The target was a PTS EIIA type-2 domain-containing protein from Fusobacteriaceae.

Target sequence: MKFSSYLNPDYIFPCLEVKSKEEIIRTIVDKVAEDNKMVSEQKNEIIKNILKREEEISTCIGNGIFLPHTRMIDFSDFIIAVATVKNKLEAEIGGTNQTDDIKVVFLIISDVLKNKNLLKAMSAISKIALKNPEIIEKIKTATHEKQILELLSANDIEIEHKIIAEDVLSPEIKPARENDTLEEIAKRLIIEQKSALPVLREDGILLGEITERELIGFGMPEHLSLMSDLNFLTVGEPFEEYLINESTMTIKDIYRKDIKHLLIDKDTPIMEICFKMVYKGMHRLYVVNPKDNKYLGIINRSDIIKKVLHI

Starting binder sequence: PTEAERVAQRVREVAARLSREDAQLIEIMAQTMLSQMRGAGLSDGDTAEALRGFLRLTQAYLAEQQRARQ

Computed backbone of the complex, before any changes:
Amino acid sequence: MKFSSYLNPDYIFPCLEVKSKEEIIRTIVDKVAEDNKMVSEQKNEIIKNILKREEEISTCIGNGIFLPHTRMIDFSDFIIAVATVKNKLEAEIGGTNQTDDIKVVFLIISDVLKNKNLLKAMSAISKIALKNPEIIEKIKTATHEKQILELLSANDIEIEHKIIAEDVLSPEIKPARENDTLEEIAKRLIIEQKSALPVLREDGILLGEITERELIGFGMPEHLSLMSDLNFLTVGEPFEEYLINESTMTIKDIYRKDIKHLLIDKDTPIMEICFKMVYKGMHRLYVVNPKDNKYLGIINRSDIIKKVLHI
Amino acid sequence: PTEAERVAQRVREVAARLSREDAQLIEIMAQTMLSQMRGAGLSDGDTAEALRGFLRLTQAYLAEQQRARQ
């Protein structure tokens, strides 16, 4: 997605006269709050969080660029405000003992759940500073928000959108345990509308998966999957054992352990994920830490479609 | 439109003959190739050639799926 697509001309403020980083932050957040209800409602907490983060280490990165930012709980927006500073204002460059004059400010407010967008936006701004410093020089002297928007749009940078497994996984699924009953698992698959649940050890190591197939297979007589035509009449009702035992029997001997082909790590590229789902016929993938096989999340086809296509 | 964009559109047209979920995932793959190759500085011609390889893969997959239905 293009960096300029995150810009709103109502959040571009050229030629500010400000005496400190704190005044920059307060001024910009106050102005954004005039046109954004969510910012207005959380204004004081936003300012407090940005100032706290800035105290830990300066977000001045050189070339006159200042990147005050925060992540907010219950903030369903992603805001980039741009400002320029008319007066001379010296500040320390983060991680150094060198100083720089603040001239261009990118103030970013993000949701805690969209942390990747924050990091990608900051990386894009740093890339502009390194590869196209002439754009930054022109922005420093701009007098109108349209000039700044045009400069950033005309020399637009693709926010590098290397979508990986971590970006599309679903972490909120409560996993199954070996001692969960068939009834509990069946109810969860139905109620949560899930095709599968990961089965975890107490320490979070992925042991396998349980699906409707394993539940139905448990209730079927052993011979139905192997029968020739005539022996099905000699077995009991297909689900009788399931119906009698579902509230007391556990999934311990039922869940599927042979799932190595479904495992990926958090850095697996979206191309590989989609390839496996289409051309290898996989309906889901489990994201694990490769060093210890601890479970990080599940990816279904619908997760990819919703999170990548925004449908 | 660029040559790469025309080839990506051809991939979508072939993928539309697959299941809805397959077509959607193939669209993500085609857009990912287009975006990442351009971001890496590949020419339109080089990007289009890679997408033609993906088109051939998609066509072969469609043929396989059609045989499985018979």

All structures and effects on binding were computed, not measured.

E5D and A30L in the binder were expected to raise affinity for the target greatly. Neither position, in helices 1 and 2 respectively, touched the target consistently before or after. Binder E21 gained a contact with target I305, but the contacts did not explain so large a change. Both mutations were carried forward.

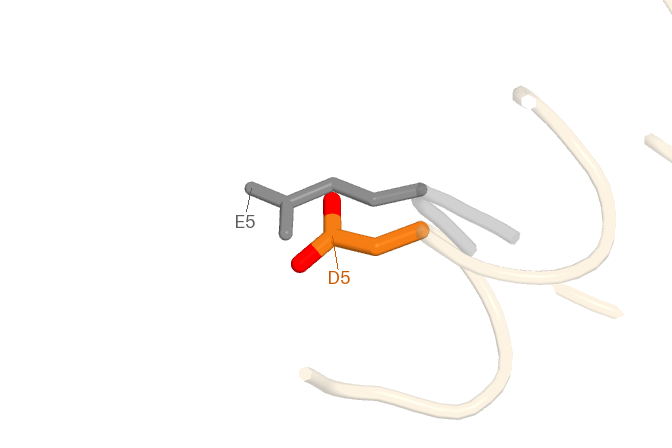
Binder mutation E5D, with no target residue close enough to draw; close-ups show old side chains in gray, new ones in orange and target residues in blue. Dashes in these pictures mark polar contacts in a single prediction; the text follows the consensus of the predictions, so the two can differ.

F54L with Y61H appeared to impair predicted binding severely. In helix 3, F54 had rested against target Y279, while Y61 had contacted target V278 and Y279 and hydrogen-bonded to the V278 backbone. The variant could not be placed reliably, perhaps because two smaller side chains covered this patch poorly.

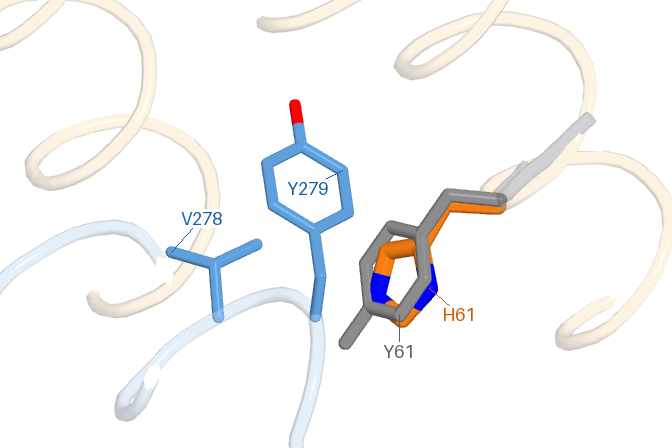
Y61H laid onto the earlier design's pose, with target V278 and Y279.

Predicted affinity following L25Q and I26L turned out much lower. In helix 2, L25 had lain against target V278, R301 and I304, and I26 against V278. No dependable binding mode emerged. A polar amide at 25 plausibly suited this largely nonpolar site badly, although I26L may have contributed.

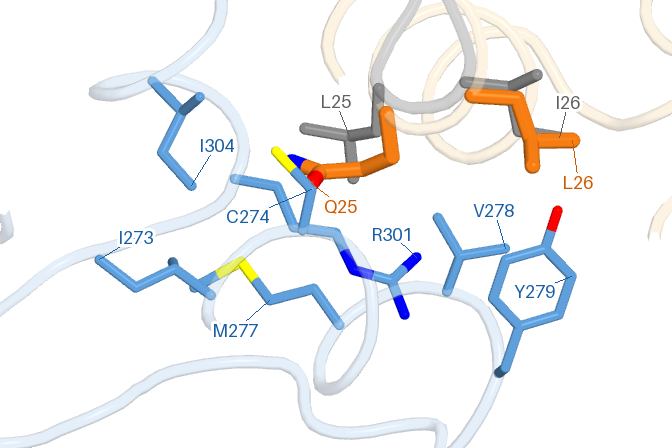
L25Q and I26L laid onto the earlier design's pose, with target residues including V278, R301 and I304.

For T58P with Y61M, the call was that predicted binding fell sharply. The hydrogen bond from T58 to target Y279 disappeared, and M61 kept only a nonpolar contact with target V278. Binder I26 lost V278, and binder M29 and F54 lost Y279. Neither new side chain could replace the hydrogen bonds, and proline may also have distorted helix 3.

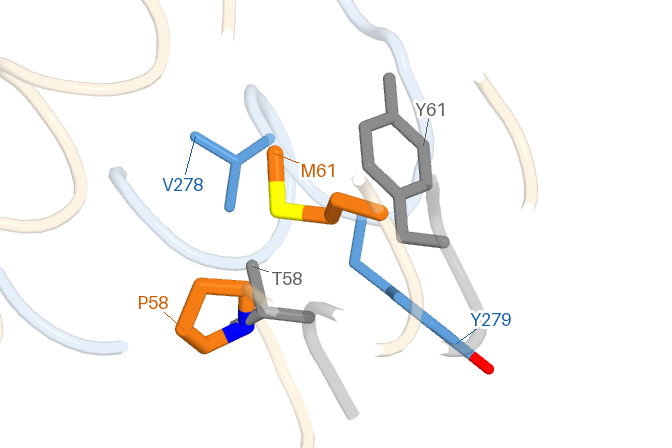
Y61M and T58P, with target V278 and Y279.

L25S and L57E were expected to lower affinity substantially. The variant's position on the target was uncertain. Serine removed most of the side chain at 25, and glutamate put a charge where L57 had met target F275 and Y279, so both probably weakened hydrophobic packing.

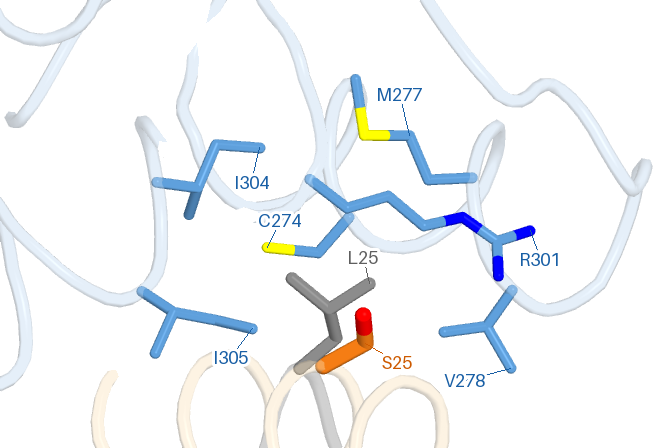
L25S laid onto the earlier design's pose, with target residues including V278, R301 and I304.

I28Y with M33L appeared to impair modelled binding. I28 had sat among target C274, I304, V308 and L309, and tyrosine exchanged I304 for I270. L33 retained methionine's contact with target M271. The binder shifted, its M29 gaining target V278 and its Q24 losing target I305, possibly to accommodate the bulky ring.

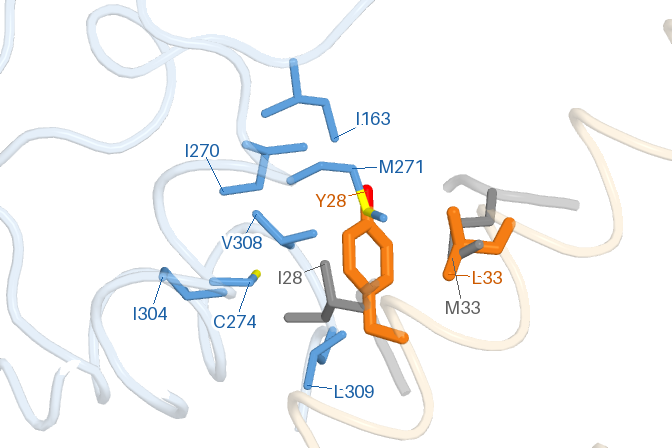
I28Y and M33L, with target residues including I270, M271, C274, I304, V308 and L309.

Computed affinity following M29L and Y61H turned out far lower. M29 had spanned target M271, C274, F275 and Y279, whereas the shorter, branched leucine reached only M271 and C274. H61 preserved tyrosine's contacts, including the hydrogen bond. This suggested a cost from losing the aromatic contacts at 29, but Y61H, present in both this and an earlier weakened design, could not be excluded.

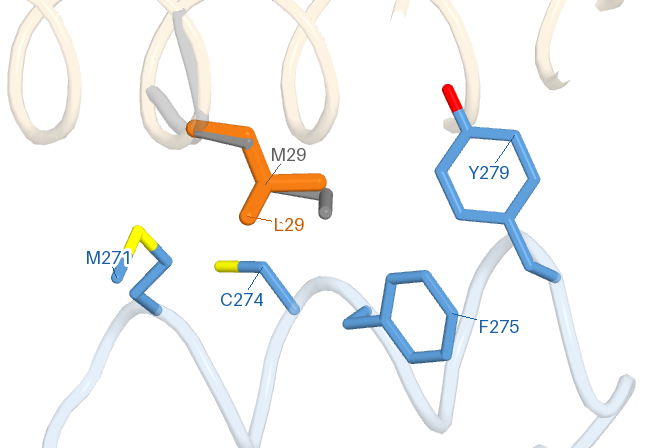
M29L, with the old binder laid onto the new pose beside target M271, C274, F275 and Y279.

The prediction for I26V with I28L was that binding went down. V26, one carbon shorter, only grazed target V278 and Y279. L28, like tyrosine before it, traded target I304 for I270. Binder L25 gained target M277, while binder Q24 lost target I305. Side-chain shape therefore seemed to matter even when hydrophobicity was retained.

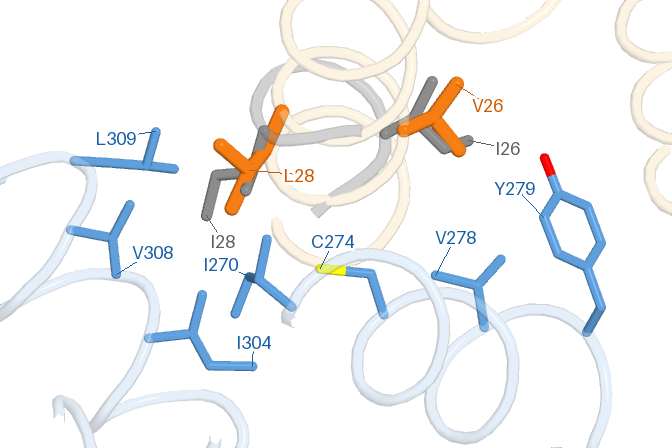
I28L and I26V, with target residues including I270, V278, Y279 and I304.

M33R and F54M were expected to reduce affinity markedly. The complex could not be modelled with confidence. Arginine introduced a charge where M33 had touched target M271, and methionine removed the ring that had met target Y279. Either could have been responsible.

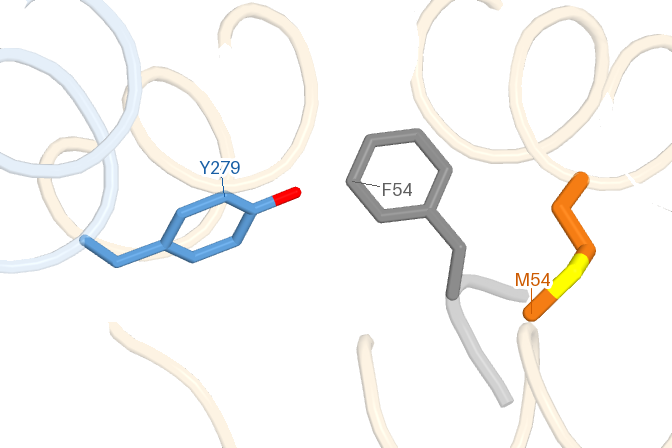
F54M laid onto the earlier design's pose, with target Y279.

D22F with Q31M appeared to weaken predicted binding greatly. In helix 2, D22 had formed a salt bridge with target R301, and Q31 had only brushed target L309. No reliable arrangement was found. Phenylalanine could not pair with the arginine's charge, offering one possible explanation.

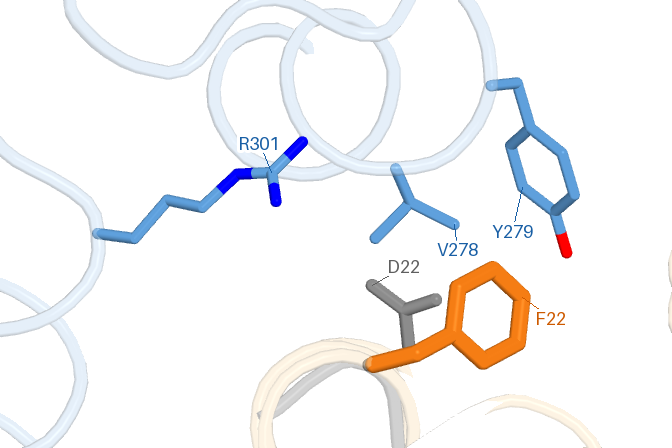
D22F, with target V278, Y279 and R301.

Modelled affinity following E21Y and L25F turned out much lower. Y21 kept glutamate's contact with target I305 but lost R301. F25 added target C274, M277 and I305 to leucine's partners. However, binder D22 lost its salt bridge with R301 while gaining V278, and binder I28 lost target I304. The larger ring may have crowded its neighbors despite touching more of the target.

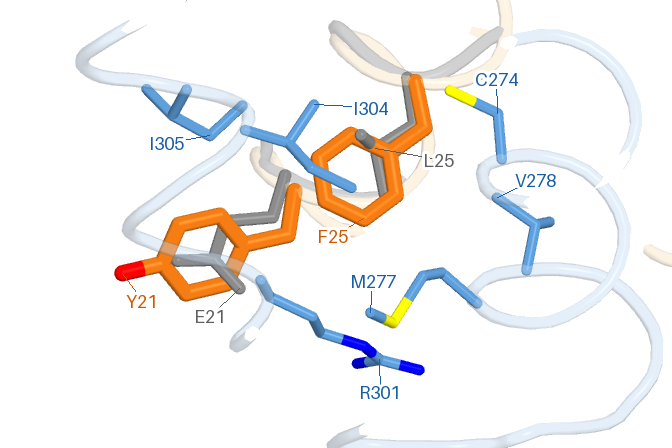
L25F and E21Y, with the old binder laid onto the new pose beside target C274, M277, V278, R301, I304 and I305.

For E21L with Q24I, the computed verdict was a steep drop in binding. Both new side chains touched target I305, but position 21 lost target R301 and position 24 lost target L309. Binder I28 lost I304 and L309, although binder M29 gained V278. As with E21Y, removing an acid beside R301 may have been costly.

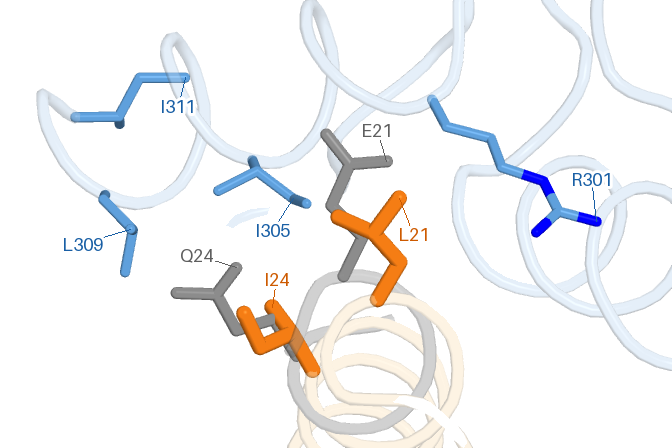
Q24I and E21L, with target R301, I305, L309 and I311.

Q31R and Y61D were expected to lower affinity considerably. R31 remained as marginal to target L309 as glutamine had been. D61 still touched target Y279 but lost both the packing and the backbone hydrogen bond with V278. The short, charged aspartate was thus the likelier cause.

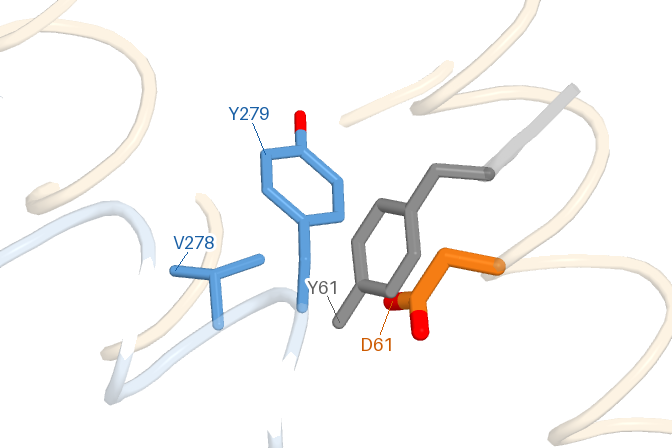
Y61D, with target V278 and Y279.

L25M with M29E appeared to damage predicted binding severely. The variant had no well-defined placement. Methionine kept position 25 nonpolar, but glutamate brought a charge to the hydrophobic surface that M29 had covered, around target M271 and F275. Burying that charge was probably unfavorable.

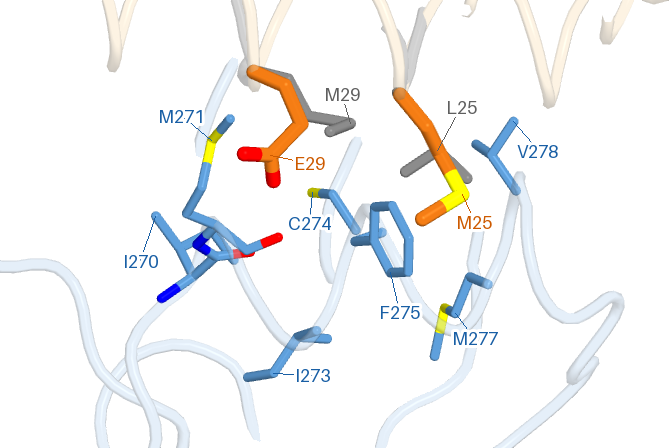
L25M and M29E laid onto the earlier design's pose, with target residues including M271, C274, F275 and V278.

Predicted affinity following I26V and I28N turned out far lower. No trustworthy complex was obtained. The earlier pairing of I26V with I28L had lost less, which pointed to the polar asparagine as a poor match for target C274, I304, V308 and L309.

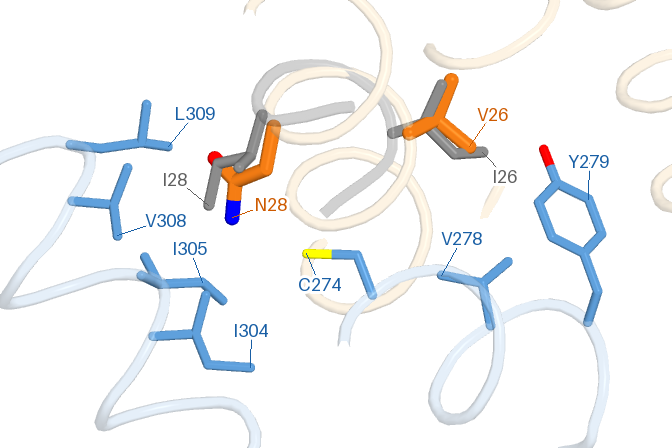
I28N and I26V laid onto the earlier design's pose, with target residues including C274, V278, I304, V308 and L309.

The call for Q31E with T58N was that predicted binding went up relative to the best design so far. E31 gave up glutamine's marginal contact with target L309. N58 kept the hydrogen bond to target Y279 and also lay against that residue, while binder M29 gained target V278. The amide may have fitted Y279 more closely, although the two mutations were not tested separately. Both were kept.

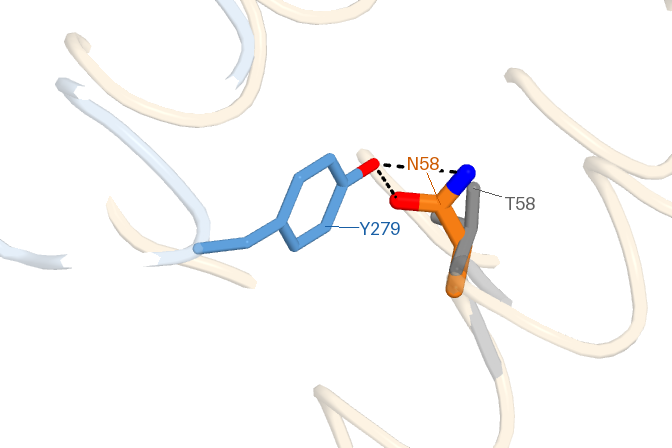
T58N, with target Y279.

This design was the best overall. It carried E5D, A30L, Q31E and T58N, had a confidently modelled interface and was predicted to bind far better than the starting binder.

Final binder sequence: PTEADRVAQRVREVAARLSREDAQLIEIMLETMLSQMRGAGLSDGDTAEALRGFLRLNQAYLAEQQRARQ

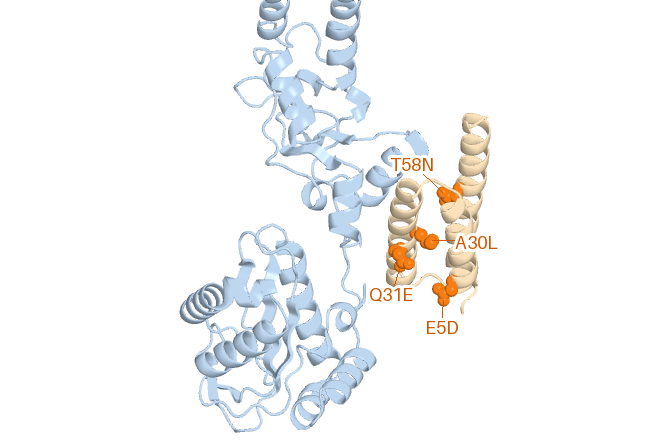
The final complex, with the target in pale blue, the binder in pale orange and side chains that differ from the start as orange spheres.

Overall, the predictions favored a closely fitted hydrophobic face on binder helix 2. This comprised L25 against target V278, R301 and I304, I26 against V278, I28 against C274, V308 and L309, and M33 against M271. The long, flexible M29 spanned target M271, C274, F275, V278 and Y279. On helix 3, they favored aromatic F54 and nonpolar L57 against target Y279, an amide at 58 to hydrogen-bond with it, and tyrosine at 61 to cover V278 and Y279 and bond to the V278 backbone.

At the edges, the predictions favored acidic side chains near target R301, whose salt-bridge partner in the final design was binder E21. Binder Q24 lay against target I305 and L309, and binder S35 hydrogen-bonded to target E158. Because every mutation came paired, individual preferences remained inferences. The changes to avoid appeared to be polar or charged residues on the hydrophobic face, larger rings at 25 or 28, smaller side chains at 26, 54 or 61, proline at 58, and loss of the acids at 21 and 22.